The starting design is a nanobody modelled against a Kazal-like domain-containing protein, with all three of its CDR loops on the target.

Target sequence: MSRAPVAEGGMCGGIAGFQCGEGLSCVMPAGACKTVADASGICRKRPQACTMDYRPVCGCDGKTYGNACSAAGQGVSVAHEGECKAS

Starting nanobody: QVQLVESGGGLVQPGGSLRLSCAASGFTFEYYDAAWFRQAPGKEREGVSWLSWLFNKTTYVDSVKDRFTISRHNANNTVYLQMNMLKPEDTAIYYCAASDSYGLKRGESEYDYWGQGTQVTVSS

This is the structural model for those sequences.
């Protein structure tokens, strides 16, 4: 049975893998995806534009983003501050 | 709808301590950056302390470092500023501010939600 998308402010992620509605991303404190099994967060509007400041973060998808706002714009939670390290 | 309410200001002697509180409604501090700003008479409002929700990091303006501590208590949706070793130059109206930003933002213009301010006076 398909799940209804989660509205702004609702819980996302978790064991059930709740997905946020259109234009929203699941935001979590940095590192939750690496340290918490089936991490959960809240649905928040995706930023449409970000500042150009370079304060890189490593996304939970393993990609480096120029800043946390850019990761959020792609719907990606932050694994840690700084660029992803080569494995 | 969104509201920040400061409390805990007052008159204190040099060297004394105060703890300011900022209670929030309409949003959850757990997922918002928080900051304290202050404005002394005749001066521009300046940032004092910042708390990043995303990284759980705190920063302080140099003049208050090691004397002030910002903290967040998610259970009561409140941010605090513990002020120790207070000096006359700390006299100001202190404002709580919040933002749904992604990272450590220090500029006043980066904060969308503001409280009304609470007066702190450090005098003999």
């Amino acid at each position: 049975m398909s799940r209804a998308p989660v509205a702004e402010g609702g819980m996302c992620g978790g064991i059930a893998g709740f997905q946020c509605g259109e234009g929203l991303s699941c935001v979590m404190p940095a590192g939750a995806c690496k340290t918490v099994a089936d991490a959960s967060g809240i649905c928040r509007k995706r930023p449409q534009a970000c500042t150009m400041d370079y304060r890189p973060v490593c996304g939970c998808d393993g990609k480096t983003y120029g800043n946390a706002c850019s990761a959020a714009g792609q719907g990606v939670s932050v694994a840690h501050e700084g660029e992803c390290k080569a494995s | 709808q969104v509201q920040l309410v400061e409390s805990g200001g007052g008159l204190v002697q040099p060297g004394g301590s105060l703890r300011l509180s900022c209670a929030a409604s309409g949003f959850t501090f757990e997922y918002y950056d928080a900051a304290w700003f202050r404005q002394a008479p005749g001066k521009e409002r300046e940032g004092v302390s910042w708390l990043s929700w995303l990284f759980n990091k705190t920063t302080y303006v140099d003049s208050v470092k090691d004397r002030f501590t910002i903290s967040r208590h998610n259970a009561n949706n409140t941010v605090y500023l513990q002020m120790n070793m207070l000096k006359p130059e700390d006299t100001a109206i202190y404002y709580c501010a919040a933002s749904d930003s992604y990272g450590l933002k220090r500029g006043e213009s980066e904060y969308d939600y503001w409280g009304q301010g609470t007066q702190v006076t450090v005098s003999s």

Every structure and outcome here is a computer prediction, and none has been tested experimentally. Residues are numbered sequentially along each chain, not by an antibody scheme.

In CDR1, Y31 rests on target I42 and forms a backbone hydrogen bond to target R44. In CDR2, W53 lies against target V27, M28 and P29, L54 against target P29, A30 and V78, and F55 against target A30, V57 and E81, while K57 forms a salt bridge with that glutamate. In CDR3, D100 meets target R44, Y102 contacts target V27, P47, A68, C69 and A72, and K105 pairs with target D53. Each variant is built from, and compared with, the parent sequence, meaning the best nanobody so far.

What does Y31->L do in CDR1?

It underperforms in silico. Tyrosine lies on target I42 and bonds through the backbone to target R44, whereas the leucine variant cannot be placed reliably. A broad ring may suit this target strand better than a branched side chain.

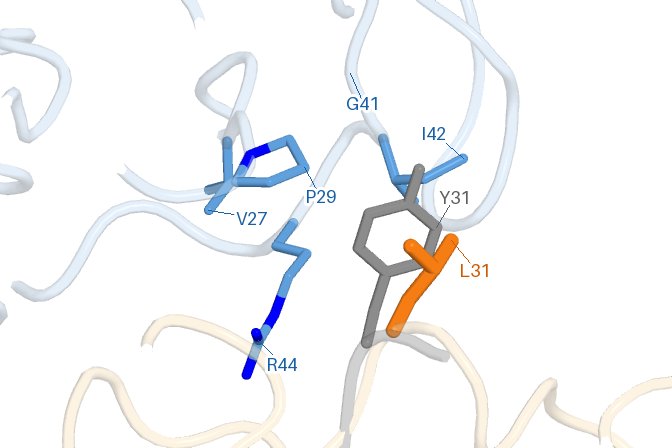
Y31->L near target I42 and R44, with the old side chain gray, the new one orange and target residues blue. In every panel, a dashed line is a polar contact in that particular model; only those that persist from model to model count as bonds in the text.

How does Y102->W fare in CDR3?

The variant is predicted to bind worse. Tyrosine sits among target V27, P47 and the helical residues A68, C69 and A72. Tryptophan yields no dependable pose, suggesting that being aromatic is not enough and that size or the hydroxyl matters.

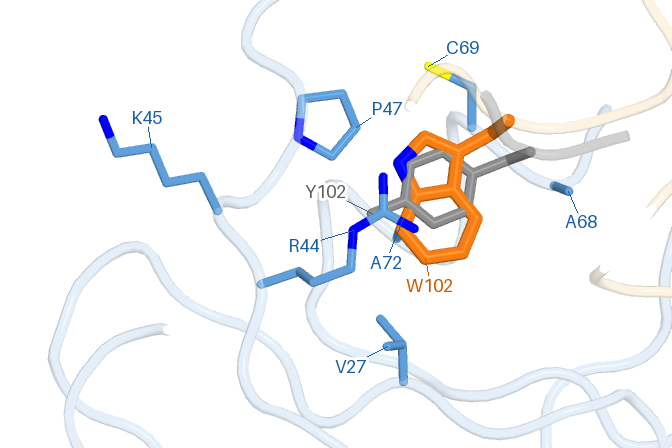
Y102->W among target V27, P47, A68, C69 and A72.

What follows from G103->D, next along the loop?

It is superior by the score and joins the parent sequence. Glycine has no lasting contact, but aspartate nestles against target N67 and A68 and hydrogen-bonds to the backbone of target A68 and C69. Binder F55 also reaches target V78. The benefit plausibly comes from filling unused space.

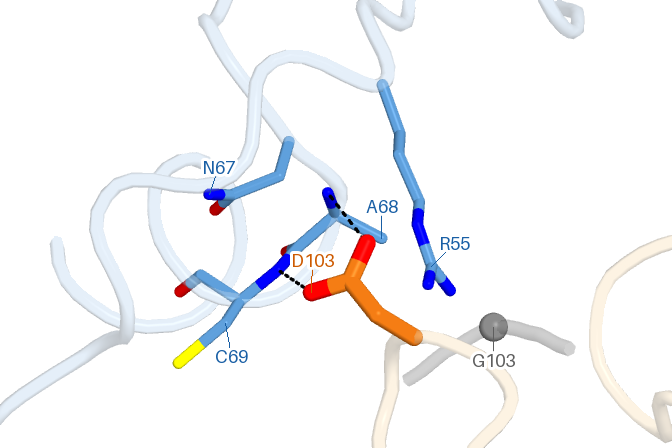
G103->D beside target N67, A68 and C69.

What happens with S52->F, N56->G, L104->R and K105->L together?

This variant outperforms the parent sequence in silico, and all four substitutions are kept. Binder positions 52 and 56 make no consistent contact before or after. L105 grazes target T51, replacing a lysine that by now has no steady partner. R104 gives up leucine's backbone hydrogen bond to target R55 and brings a like charge near it.

Elsewhere, Y31 gains target M28, F55 gains target H80 and Y102 hydrogen-bonds to target R44, although binder L54 and Y102 shed some contacts. These mixed changes neither explain the gain clearly nor single out a substitution.

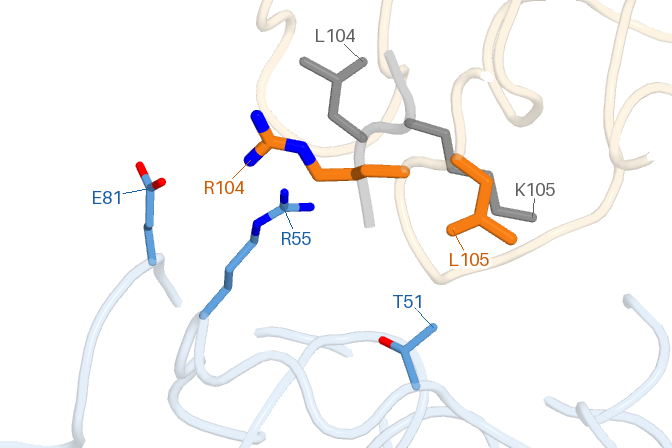
L104->R and K105->L with target T51, R55 and E81.

How does the pair E30->K and F55->L compare?

It is inferior by the score. K30 sits more fully on target P29 than glutamate does, but L55 keeps only target A30 and E81, losing V57, V78 and H80. Reduced coverage of that patch is a likely cause, though neighbouring contacts shift too and neither substitution is isolated.

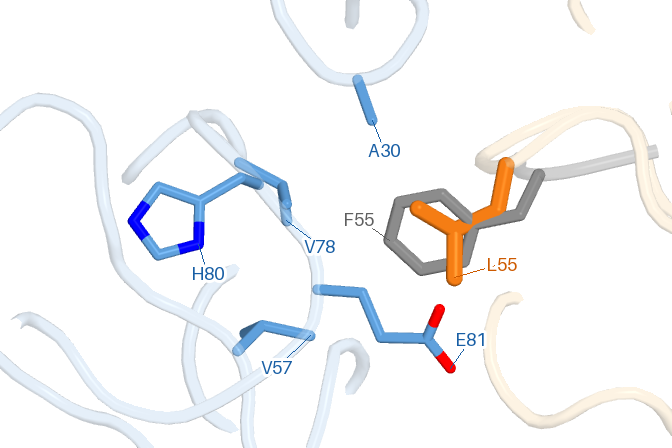
F55->L against target A30, V57, V78, H80 and E81.

What is the effect of Y31->E, L54->Y, F55->Y and Y102->R?

The model finds this variant far less likely to bind and gives it no trustworthy placement. In the parent sequence, Y31 covers target V27, M28, P29 and I42, and Y102 also lies on largely nonpolar surface. Charges may suit those sites poorly, but the new tyrosines could also crowd target A30 and V78.

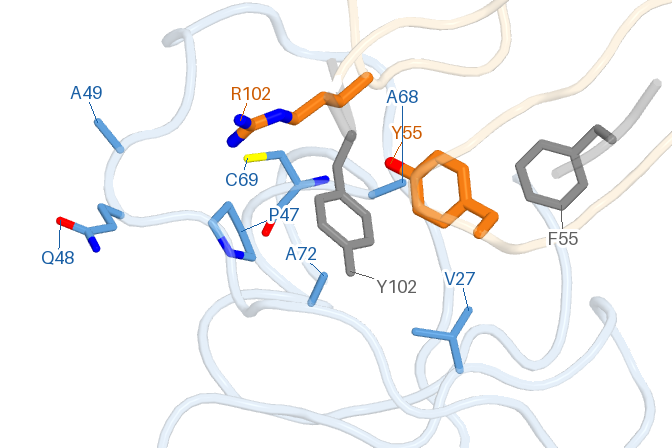
Y102->R and F55->Y, with target V27, P47, A68, C69 and A72.

And L54->E combined with Y102->H?

The pair is expected to hurt greatly, and no convincing complex emerges. L54 normally touches target A30 and V78, while Y102 adds hydrogen bonds to target R44 and the K45 backbone to its packing. Glutamate may be too polar for the first site, and histidine too short for the second.

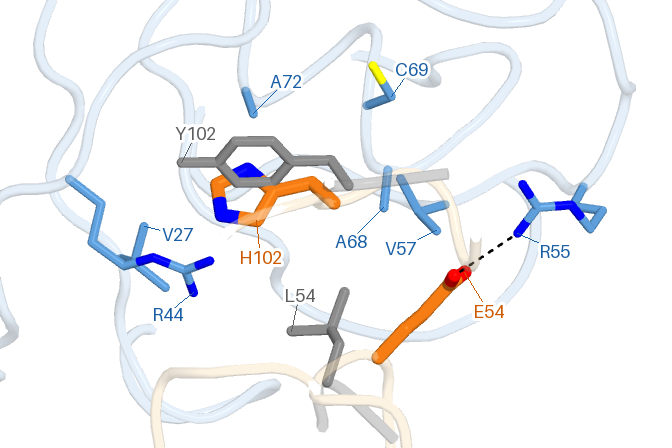
Y102->H and L54->E with target V27, R44, V57, C69 and A72.

What does F55->H do on its own?

It is predicted to bind far worse. Phenylalanine spans target A30, V57, V78, H80 and E81, while histidine leaves the nanobody without a reliable pose. This lone substitution suggests that the patch needs a hydrophobic ring and does not accept a smaller, polar one.

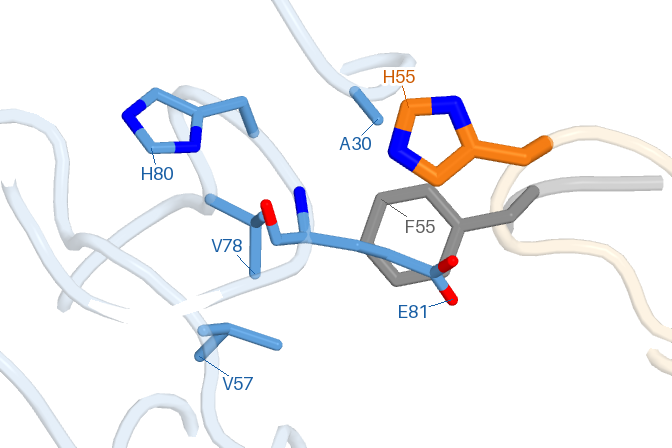
F55->H near target A30, V57, V78, H80 and E81.

How do L54->W, F55->K, D103->L and R104->Q fare as a set?

They underperform badly in silico, leaving the binding mode uncertain. The set alters the CDR2 contacts with target A30 and V78 and removes D103, which now lies on target C50, T51 and C69. Glutamine removes the like charge near target R55, but any benefit is hidden. Lysine on the nonpolar patch is one plausible culprit.

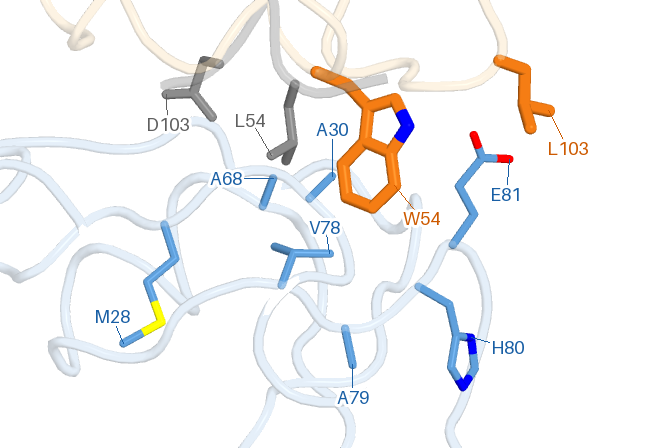
L54->W and D103->L with target A30, A68, V78 and E81.

What comes of F55->N with D103->V?

The result is far inferior by the score, and the nanobody sits differently. N55 has no stable hold on the patch that phenylalanine covers. V103 lands on target E81, away from aspartate's hydrogen-bonding partner, target T51. Together the substitutions seem to remove support for the original orientation.

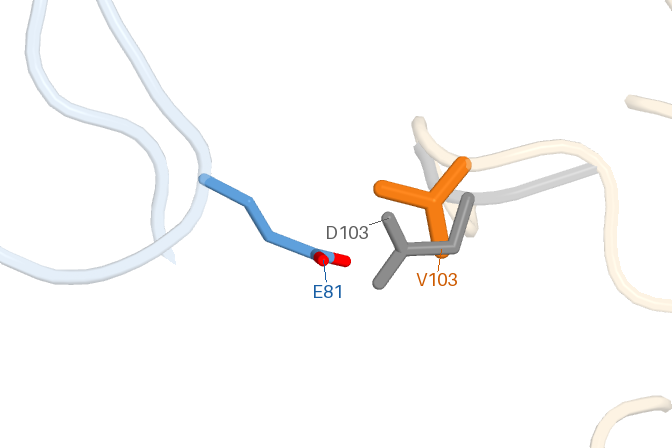
D103->V near target E81, with the old binder laid onto the new pose.

How does L54->P affect the design?

It is expected to help and is carried forward. Leucine contacts target A30 and V78, whereas proline settles on A68 in the target's helix. Binder W53 also reaches that alanine, and Y102 trades target V27 for K45. Proline restricts the backbone, so it may hold CDR2 in a better-fitting shape.

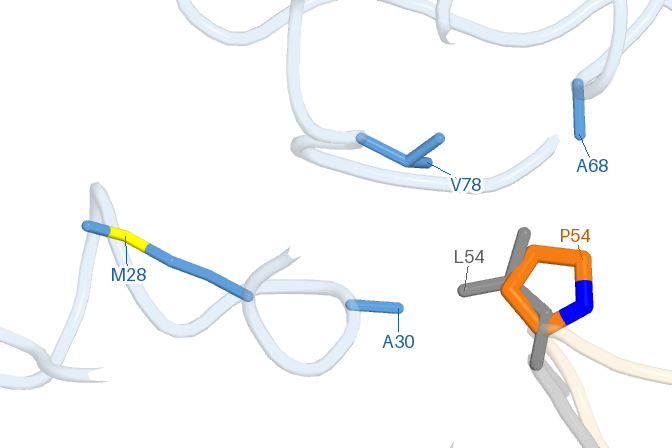
L54->P among target M28, A30, A68 and V78.

What about K57->H together with Y102->D?

This variant is much less likely to bind, by the model. H57 replaces the salt bridge to target E81 with a hydrogen bond. D102 forms a salt bridge with target R44 and still touches C69, but loses target K45, P47 and A72. The new charge pair apparently cannot offset the combined losses.

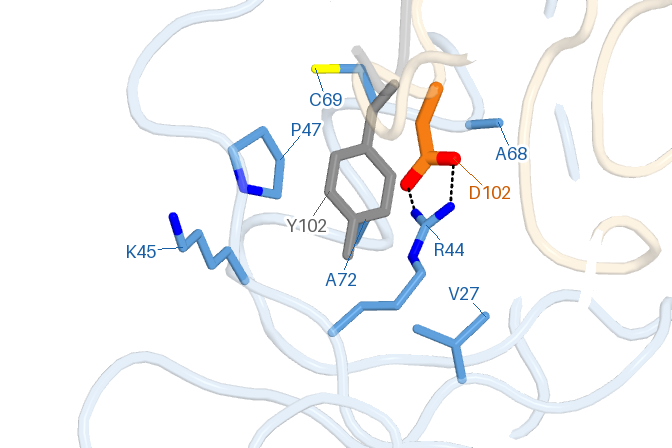
Y102->D with target R44, K45, P47, C69 and A72.

How does F55->P turn out?

It underperforms by a wide margin in silico, with no credible pose. Proline probably cannot cover target A30, V57, V78, H80 and E81 as phenylalanine does, and it may also distort the loop.

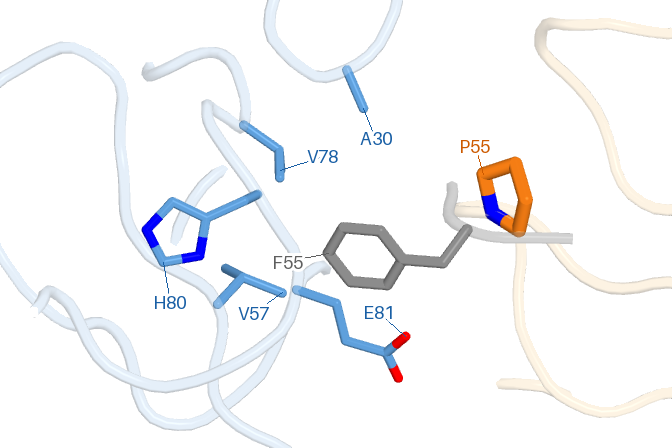
F55->P beside target A30, V57, V78, H80 and E81.

What results from Y32->W, F55->M, S101->F and Y102->H?

Predicted binding is far worse, and the model cannot seat the variant with confidence. In the parent sequence, Y32 leans on target I42 and R44, and S101 just brushes that arginine. Larger rings could crowd this area, but replacing both binder F55 and Y102 may be explanation enough.

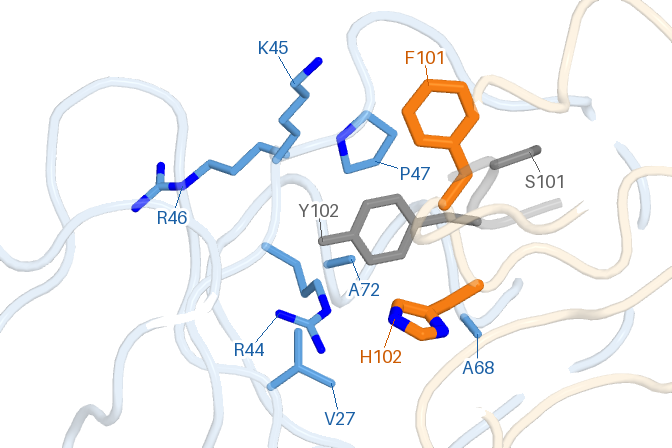
Y102->H and S101->F near target R44, K45, P47 and A72.

Where do K57->N and R104->K leave the design?

They are expected to hurt. N57 only skims target E81, losing lysine's salt bridge, while K104 lies against target R55 as arginine does. The lost charge pair seems the likelier cause, although the substitutions are not separated.

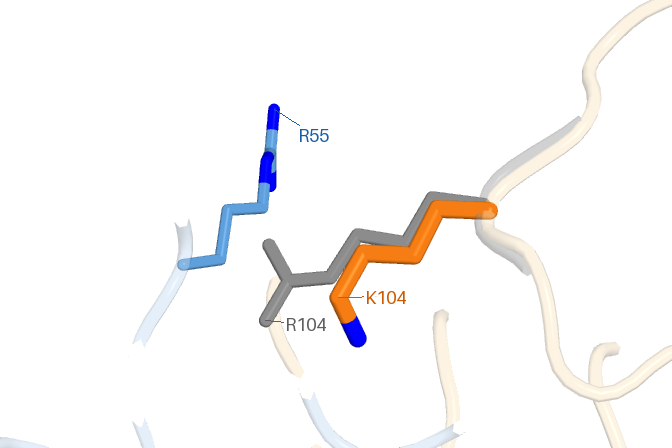
R104->K next to target R55.

What do E30->R and D33->N do in CDR1?

The variant is predicted to bind better and becomes the parent sequence. R30 rests on target P29, as glutamate does, and binder position 33 has no regular contact either way. Y102 regains target V27 and stops packing against target K45. Both substitutions remove negative charge, but the contacts do not explain the gain.

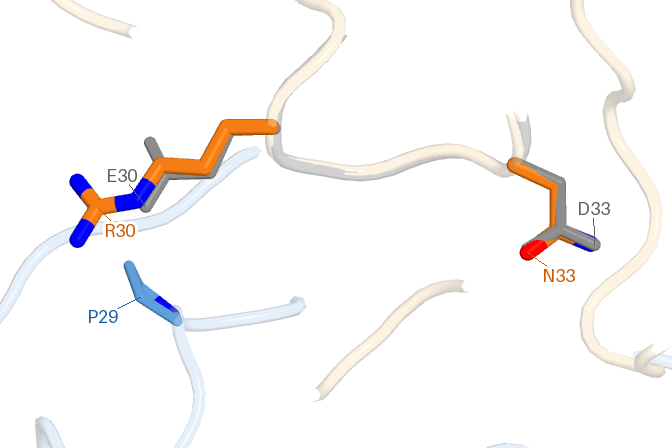
E30->R and D33->N with target P29.

How does D103->M compare?

It is about level by the score, so aspartate stays. Methionine keeps the packing against target C50, T51 and C69 without aspartate's hydrogen bonds to T51. Occupying this spot may therefore matter more than those bonds.

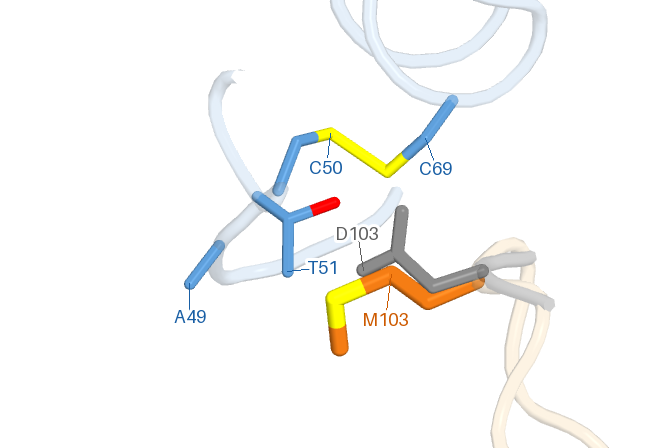
D103->M against target A49, C50, T51 and C69.

The best design overall carries E30->R, D33->N, S52->F, L54->P, N56->G, G103->D, L104->R and K105->L. It is far superior to the start by the score, and its interface is predicted with confidence.

Final nanobody: QVQLVESGGGLVQPGGSLRLSCAASGFTFRYYNAAWFRQAPGKEREGVSWLFWPFGKTTYVDSVKDRFTISRHNANNTVYLQMNMLKPEDTAIYYCAASDSYDRLRGESEYDYWGQGTQVTVSS

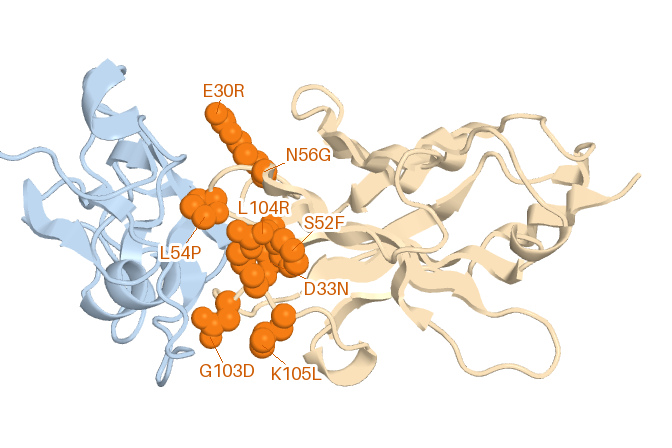
The whole final complex, with the target pale blue, the binder pale orange and side chains that differ from the start as orange spheres.

The predictions favor a binder anchored by aromatic residues: Y31 on target V27, P29, G41 and I42; F55 across target A30, V57, V78, H80 and E81; and Y102 among target V27, R44, P47, C69 and A72, hydrogen-bonded to the target's K45 backbone. Around these, they favor proline at binder position 54 against target A68, aspartate or methionine at 103 against target C50, T51 and C69, and probably lysine at 57 to pair with target E81. The other retained substitutions are supported only as groups.

They disfavor leucine at binder position 31, histidine or proline at 55, and tryptophan at 102. Every variant that replaces one of these three aromatics underperforms in silico, so the more promising course is to keep them and adjust the loop residues around them.